Target, sulfurtransferase complex subunit TusB from Bacteria candidate phyla (possibly a single domain): MATFLHLLKGDSTTLAARVIANTCRQPGAQVTVVLLDGAAPPALPPAVRVRRLADGDLDYSSLLDLIFESDHVITW

Starting antibody Fv, numbered sequentially along each chain: VH: EVQLVQSGAEVKKPGSSVKVSCKASGGTSSIFLSSWVRQAPGQGLEWMGVILSPNILQNYAQKFQGRVTITADESTSTAYMELSSLRSEDTAVYYCARRVGKYEKYDSWGQGTLVTVSS VL: NFMLTQPHSVSESPGKTVTISCTRSSGSLDRKHVQWYQQRPGSAPTTVIYEASKRPSGVPDRFSGSIDSSSNSASLTISGLKTEDEADYYCQSSDSSTLLLVFGGGTKLTVL

A model of the two together, with the target as the first chain:
Amino acid sequence: MATFLHLLKGDSTTLAARVIANTCRQPGAQVTVVLLDGAAPPALPPAVRVRRLADGDLDYSSLLDLIFESDHVITW
Amino acid sequence: EVQLVQSGAEVKKPGSSVKVSCKASGGTSSIFLSSWVRQAPGQGLEWMGVILSPNILQNYAQKFQGRVTITADESTSTAYMELSSLRSEDTAVYYCARRVGKYEKYDSWGQGTLVTVSS
Amino acid sequence: NFMLTQPHSVSESPGKTVTISCTRSSGSLDRKHVQWYQQRPGSAPTTVIYEASKRPSGVPDRFSGSIDSSSNSASLTISGLKTEDEADYYCQSSDSSTLLLVFGGGTKLTVL
């Protein structure tokens, strides 16, 4: 099982969505997307867990945990 | 194990700028958390700021806001700290500290860079 | 913002045990973001405890760390003191809602 974390800022969302969809085809892949700087989510497969760096969702402490515990971290 | 090597000591005049580098020489990762900390003679550790490479997030201590810029070059695994408008009170040893992903969740420290500001 | 308060100095004899405290002024300590650093004279700091109680590889098991929620403090305990343990010790923590790091004032440990 491999974990993938994608960090999105909103200026490459179309490309990110295509890469994430391709990653989801890998057997056992667990994909999480974190939205930064108020980014809107692109269209994503239903299996993708979406979080936002914002009050009421992820704080910085939790984001750092995700980054350091994920097998692969991709930034957009 | 990550080893951090910092640039050499510098002597600066008041009003100038200094840029200190911090390069990792083991374990190559494009994602790292890099902190910059200074220590004036006989004093404790003072946090200056942090960057999450590659330019994902950064934050500066309020004392240094507007004078410090922390950057990183993930392709060379190097972080930089630039401090401008130097004063004699900025004379200190400047350290970088780094955490590198899920295998090393604790800080490795560079050897320190002495910056002396004198007229 | 918050402060971390440590005693200025502590001393103890070789073979004995010392505990260094680190108290947070406001907001709760997060065990995932509590570190302890050792700094010998003339040297860079090194990590002896991370995530409040975990030891980096190569750090002796006589170094241990804990958190006490009721006093909002972290502790570094060094048992079986050796003269090589004589150093300055700093705690460090961060705010869970921001990327703000705070150091304690440091504690000078003397081993007599």
């Amino acid at each position: 099982m491999a974990t993938f974390l994608h960090l999105l800022k909103g200026d490459s969302t179309t490309l990110a969505a295509r890469v994430i969809a391709n990653t989801c085809r890998q057997p056992g892949a667990q994909v999480t997307v974190v939205l930064l700087d108020g980014a809107a989510p692109p269209a994503l497969p239903p299996a993708v867990r979406v979080r936002r760096l914002a009050d009421g969702d992820l704080d910085y402490s939790s984001l750092l945990d995700l980054i350091f515990e994920s097998d692969h971290v991709i930034t957009w | 194990e990550v080893q951090l090597v910092q640039s050499g000591a510098e002597v600066k005049k008041p009003g100038s700028s200094v840029k200190v580098s911090c390069k990792a020489s083991g374990g190559t990762s494009s994602i790292f958390l890099s902190s910059w900390v200074r220590q004036a003679p006989g004093q404790g550790l003072e946090w200056m700021g942090v960057i999450l490479s590659p330019n994902i997030l950064q934050n500066y201590a309020q004392k240094f806001q507007g004078r410090v810029t922390i950057t990183a070059d993930e392709s060379t695994s190097t972080a930089y700290m630039e401090l401008s408008s130097l004063r004699s009170e900025d004379t200190a040893v400047y350290y970088c500290a780094r955490r590198v992903g899920k295998y090393e969740k604790y800080d490795s420290w560079g050897q320190g860079t002495l910056v002396t500001v004198s007229s | 913002n918050f402060m971390l308060t440590q005693p200025h100095s502590v001393s103890e004899s070789p073979g004995k045990t010392v505990t260094i405290s680190c108290t947070r002024s406001s907001g709760s300590l997060d065990r995932k973001h509590v570190q302890w650093y050792q700094q010998r004279p003339g040297s860079a700091p090194t990590t002896v405890i991370y995530e409040a109680s975990k030891r980096p590889s190569g750090v002796p098991d006589r170094f241990s760390g804990s958190i006490d929620s009721s006093s909002n403090s972290a502790s570094l305990t060094i048992s079986g003191l050796k003269t090589e343990d004589e150093a300055d010790y700093y705690c460090q923590s961060s705010d869970s809602s921001t990327l703000l790091l705070v150091f304690g004032g440091g504690t000078k440990l003397t081993v007599l």

All structures and binding effects here are computed rather than measured.

## Trial 1

The heavy-chain mutations are I31->V and K102->W. I31 rests against target V73, while K102 contacts target F68 and E69, forming a backbone hydrogen bond with F68 and a salt bridge with D71. Predicted affinity falls, so the starting design remains the current lead. The variant cannot be placed reliably, though losing the lysine's charge is one possible cause.

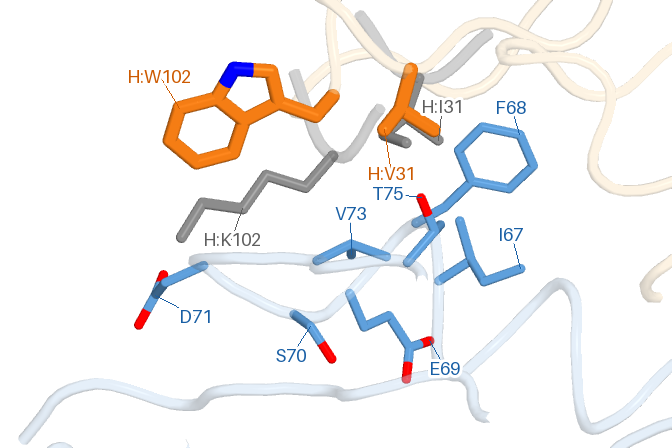
Heavy-chain I31->V and K102->W overlaid on the earlier pose near target F68, D71 and V73, with old side chains gray, new ones orange and target residues blue. Each close-up shows one of several predicted models, with close polar atoms joined by dashes; a bond that most other predictions lack is treated as absent in the text.

## Trial 2

Light-chain D30->L replaces a residue with no stable contact, and S96->V one whose backbone hydrogen-bonds to target Y60 and S61. Predicted binding is about the same, and neither is kept. Valine retains the bond to Y60, suggesting that this contact depends little on the side chain.

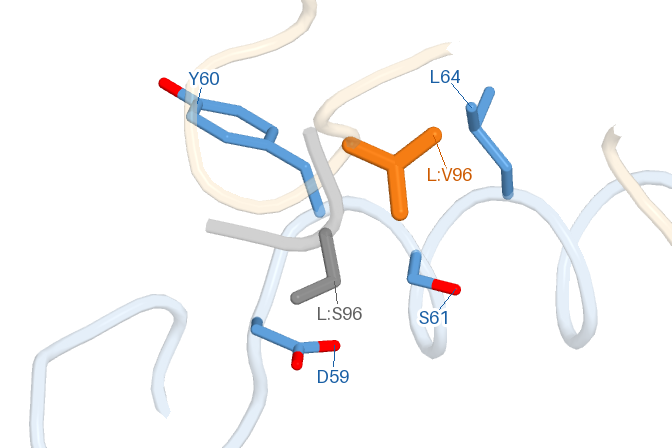
Light-chain S96->V beside target Y60 and S61.

## Trial 3

Heavy-chain L52->N is paired with light-chain T98->F. The leucine lies against target L64 and I67, and the threonine grazes target Y60. The calculation disfavors the pair. No reliable pose emerges, but a polar asparagine plausibly suits that hydrophobic patch poorly.

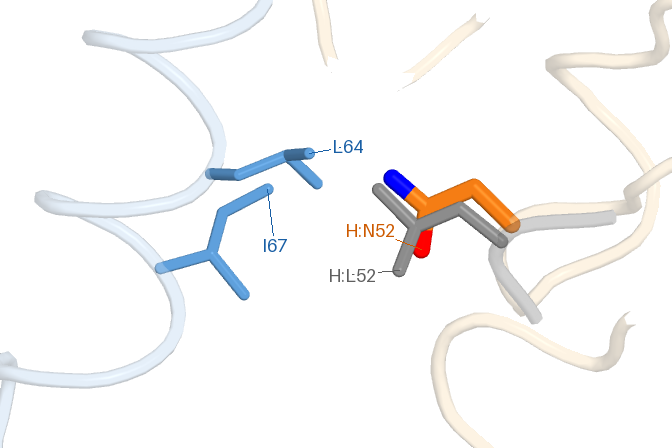
Heavy-chain L52->N overlaid on the earlier pose near target L64 and I67.

## Trial 4

Light-chain CDR3 receives T98->K and L101->Y. T98 only brushes target Y60, and L101 has no consistent contact. Predicted affinity rises sharply, and this variant becomes the current lead.

Light-chain Y101 now packs against target Y60, while light-chain K98 stays peripheral. The pose shifts: heavy-chain R99 and K105 gain salt bridges to target D65, although some heavy-chain hydrophobic contacts disappear. Aromatic packing and the new charge pairs probably help, but neither mutation is tested alone.

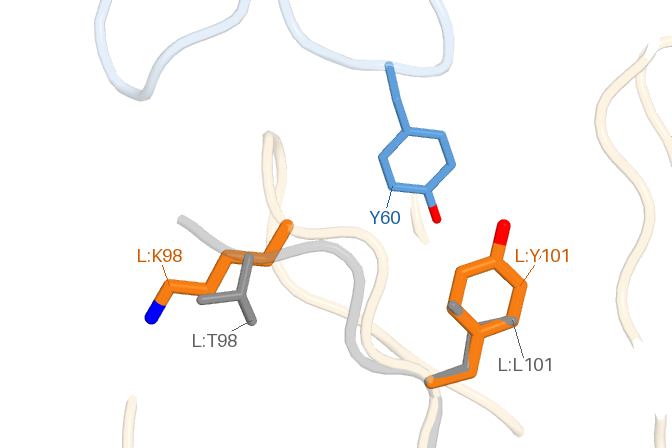
Light-chain T98->K and L101->Y near target Y60, with the previous binder overlaid on the new pose.

## Trial 5

The heavy chain takes I31->F, L33->V and G101->F. On the target, the isoleucine contacts I67 and V73, the leucine contacts Y60 and L64, and the glycine skims F68. The set is predicted to impair binding severely. Both phenylalanines reach target I67 and V73, but the binder moves, and heavy-chain R99 and K105 lose their salt bridges to target D65. The added bulk may force a less favorable fit.

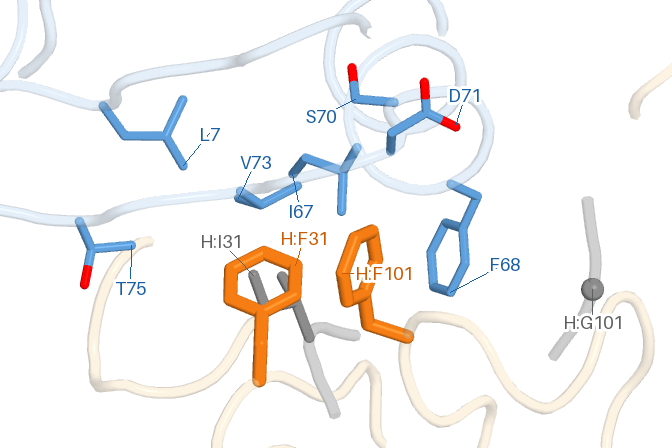
Heavy-chain I31->F and G101->F near target I67, F68, V73 and T75.

## Trial 6

Heavy-chain R99->M and K102->Y accompany light-chain S97->F. The arginine contacts target L64 and F68 and pairs with D65, the lysine touches target F68 and E69, and the serine meets target A54 and hydrogen-bonds to D55. Predicted affinity falls steeply.

Methionine makes no lasting contact, tyrosine makes only glancing ones, and phenylalanine lies against target D59. The loss of polar bonds to the target's acidic D55 and D65 likely contributes.

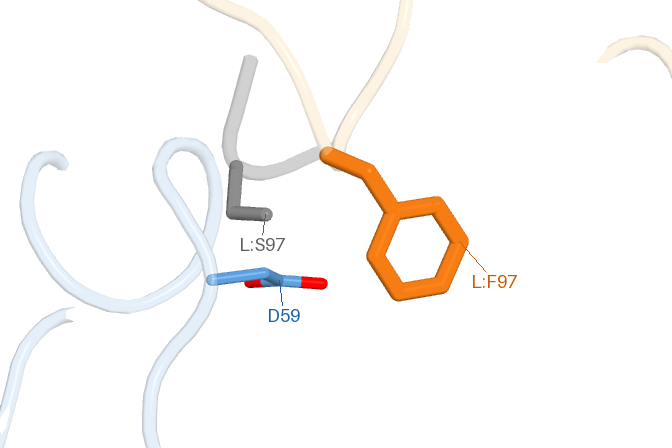
Light-chain S97->F near target D59, with the previous binder overlaid on the new pose.

## Trial 7

Heavy-chain N55->F joins light-chain D95->T and S96->V. The asparagine makes a backbone hydrogen bond to target K9, the aspartate grazes target Y60, and the serine bonds to target D55 and the Y60 backbone. The combination is disfavored by the calculation. The backbone bonds survive, but valine has no hydroxyl for target D55, and light-chain H33 loses its hydrogen bond to target Y60. These losses may explain the decline.

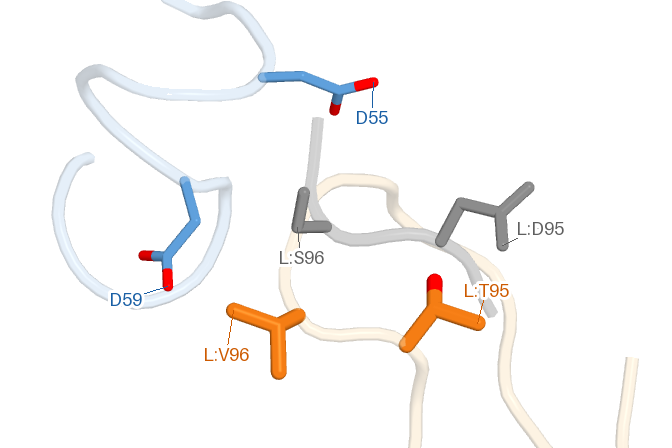
Light-chain D95->T and S96->V near target D55 and D59.

## Trial 8

The light-chain mutations are K32->L and S97->Y. K32 forms a salt bridge with target D59 and a hydrogen bond with target S62, while S97 touches target A54 and bonds to target D55. The calculation strongly disfavors this variant. Leucine hardly reaches the target, and tyrosine covers target A54, D55 and D59 without the serine's hydrogen bonds. Packing seems a poor substitute for polar partners on this acidic stretch.

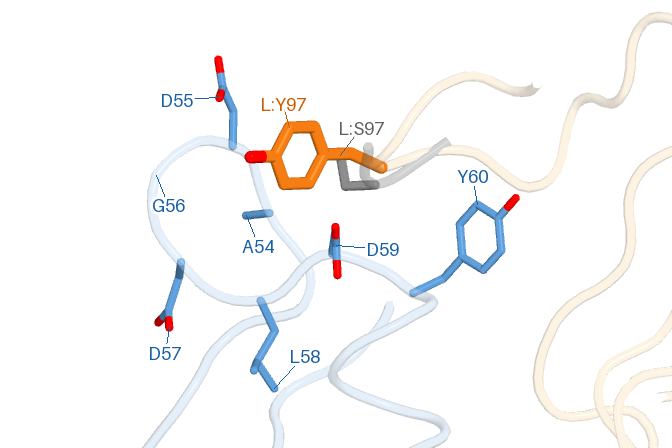
Light-chain S97->Y beside target A54, D55 and D59.

## Trial 9

This trial makes heavy-chain I31->L, G101->D and K105->S. The isoleucine sits against target I67 and V73, the glycine brushes target F68, and the lysine pairs with target D65. Predicted affinity falls. Leucine and aspartate keep their predecessors' contacts, but serine disengages, and in the shifted pose heavy-chain R99 also loses its bridge to target D65. A more negative loop probably suits this acidic surface less well.

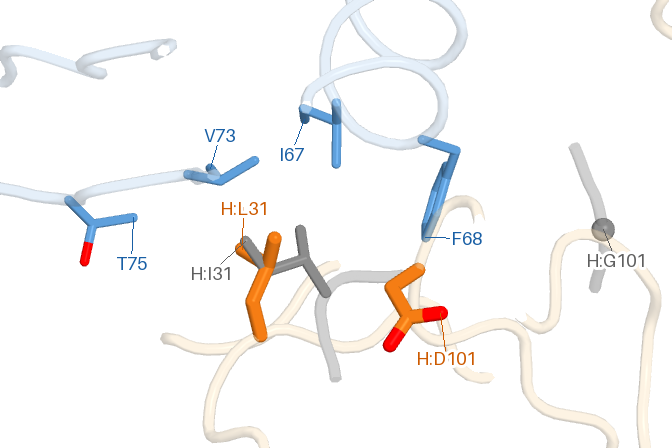
Heavy-chain I31->L and G101->D near target I67, F68 and V73.

## Trial 10

Heavy-chain G101->R comes with light-chain P56->A and L99->P. The glycine just reaches target F68, the proline has no stable contact, and the leucine rests on target Y60. Together they are predicted to improve binding, and all three enter the current lead.

Arginine lies along target I67, F68 and V73 and hydrogen-bonds to the backbone of target S70 and D71. Light-chain P99 keeps the Y60 contact, while light-chain A56 stays unengaged. The pose shifts, costing heavy-chain R99 its bridge to target D65. The new arginine's aliphatic stem and polar tip offer the likeliest explanation, though its effect is not isolated.

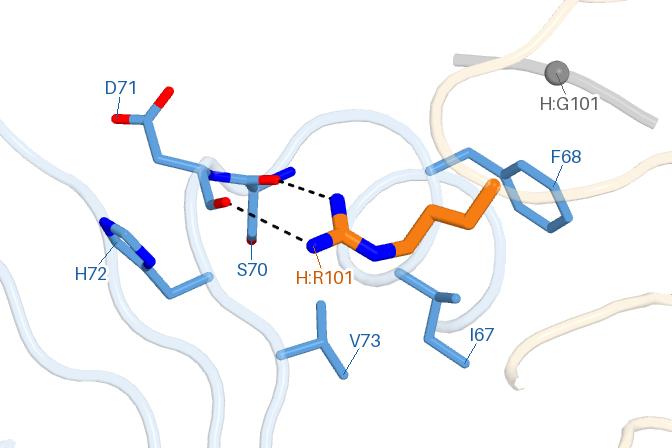
Heavy-chain G101->R near target I67, F68, S70, D71 and V73, with the previous binder overlaid on the new pose.

## Trial 11

Heavy-chain N55->E and R99->L are combined with light-chain K32->A. The original residues respectively make a backbone hydrogen bond to target K9, lean on target F68 and form a salt bridge with target E69. A large fall in predicted affinity follows. There is no dependable pose to interpret, but removing two positive charges and adding a negative one may weaken attraction to the acidic site.

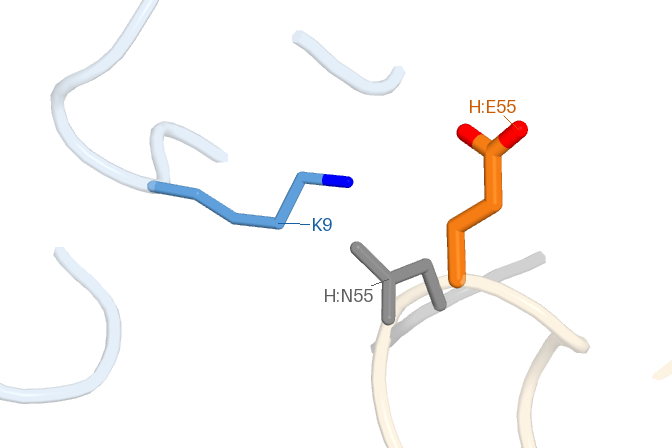
Heavy-chain N55->E beside target K9.

## Trial 12

Heavy-chain I31->L and light-chain H33->W alter residues touching target V73 and L64, respectively. The pair is predicted to impair binding. Leucine adds target I67, and tryptophan spans target Y60, S61 and L64, hydrogen-bonding to S61. However, heavy-chain K102 and light-chain S96 lose their respective bonds to the backbone of target D71 and Y60, which may outweigh the local gains.

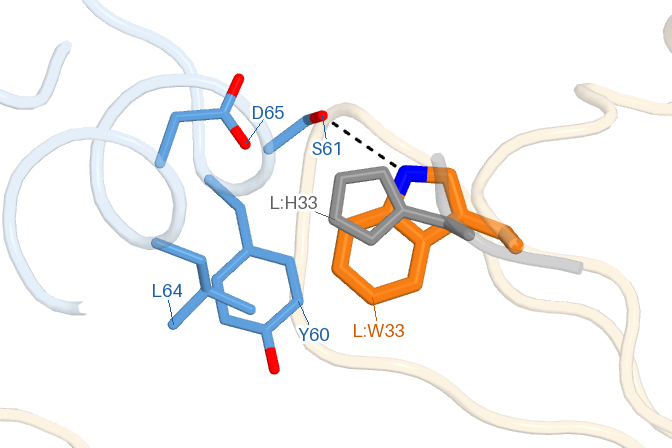
Light-chain H33->W near target Y60, S61 and L64.

## Trial 13

The light chain receives D30->S, P99->K and Y101->K. D30 grazes target S61, while P99 and Y101 both press against target Y60, with Y101 also hydrogen-bonding to it. Predicted affinity falls markedly. In a shifted pose, light-chain K99 contacts target L53 and Y60, but light-chain K101 finds no steady partner. Losing the contact between the two tyrosines is a likely cause.

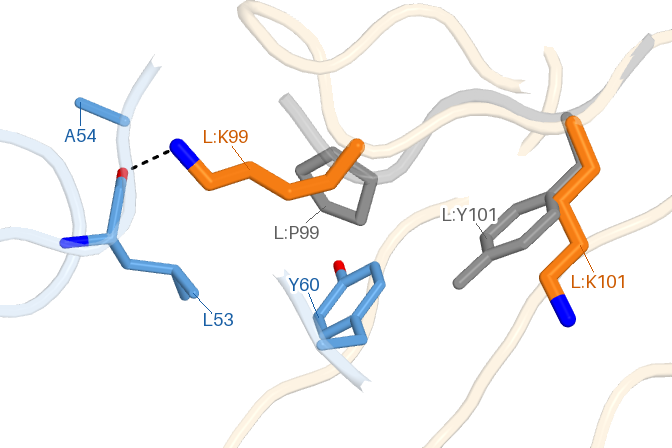
Light-chain P99->K and Y101->K near target L53 and Y60, with the previous binder overlaid on the new pose.

## Trial 14

Light-chain D30->G changes a residue that skims target S61, and S96->P one that makes backbone hydrogen bonds to target Y60 and S61. The calculation shows essentially no change, so the current lead stands. Proline preserves bonds to both residues. Since it has no backbone NH, they presumably run through its carbonyl.

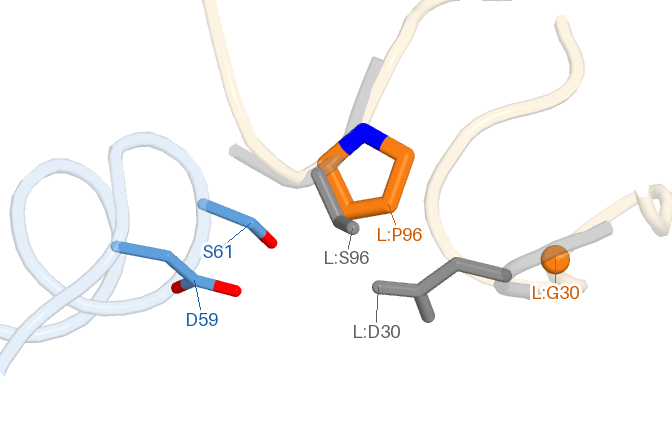
Light-chain D30->G and S96->P near target D59 and S61.

## Trial 15

The mutations are light-chain D30->T, S97->W and P99->L. The aspartate lightly touches target S61, the serine brushes target D59 and Y60, and the proline sits against that same tyrosine. The calculation disfavors the set. Tryptophan reaches target D55 and D59, and leucine keeps the Y60 contact. Light-chain Y101, however, loses both its packing and its hydrogen bond with target Y60, which may account for the result.

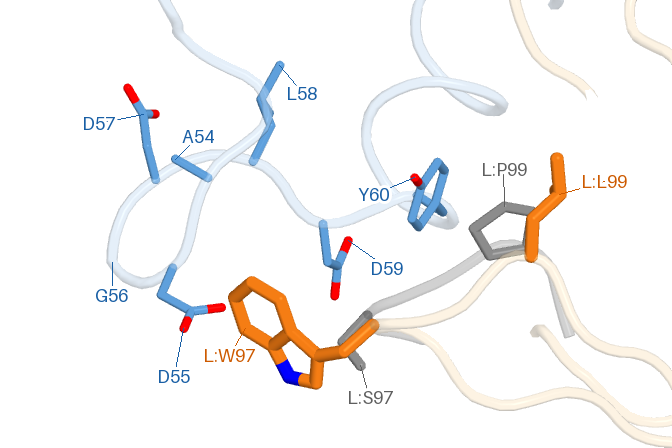
Light-chain S97->W and P99->L near target D55, D59 and Y60.

## What the predictions favor

The best design comes from trial 10 and carries heavy-chain G101->R with light-chain P56->A, T98->K, L99->P and L101->Y. Its predicted binding is far better than the starting design's, with moderate confidence in the modelled interface.

Final design: VH: EVQLVQSGAEVKKPGSSVKVSCKASGGTSSIFLSSWVRQAPGQGLEWMGVILSPNILQNYAQKFQGRVTITADESTSTAYMELSSLRSEDTAVYYCARRVRKYEKYDSWGQGTLVTVSS VL: NFMLTQPHSVSESPGKTVTISCTRSSGSLDRKHVQWYQQRPGSAPTTVIYEASKRASGVPDRFSGSIDSSSNSASLTISGLKTEDEADYYCQSSDSSKPLYVFGGGTKLTVL

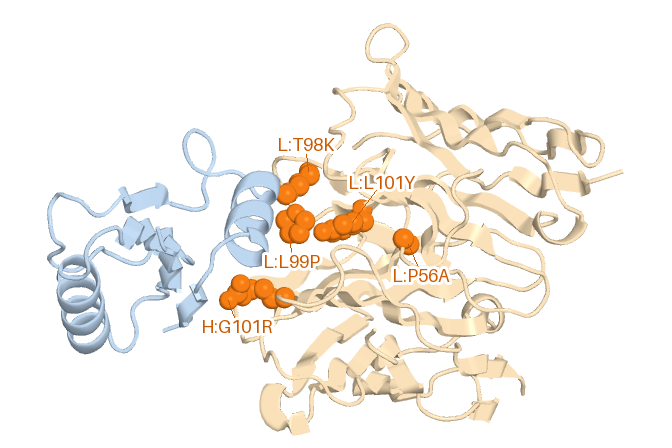
The final complex, with the target pale blue, the binder pale orange and side chains that differ from the start as orange spheres.

Because mutations always come in groups, preferences at single positions are inferences. Around target Y60, the predictions favor a tyrosine at light-chain 101 that can both pack and hydrogen-bond, alongside light-chain P99. Light-chain 96 contributes through its backbone and tolerates proline.

On the target's hydrophobic surface at I67, F68, V73 and T75, they favor keeping nonpolar heavy-chain I31, L33, L52, P54 and I56. A long arginine at heavy-chain 101 can cross this surface and bond to the target backbone beyond it. Positive charge at heavy-chain 99, 102 and 105 and light-chain 32 also appears useful at this acidic site, since every variant removing one is disfavored.

The predictions argue against adding acidic residues to the heavy-chain loops, replacing light-chain S97 with an aromatic residue, or adding bulk at the expense of existing hydrogen bonds and salt bridges.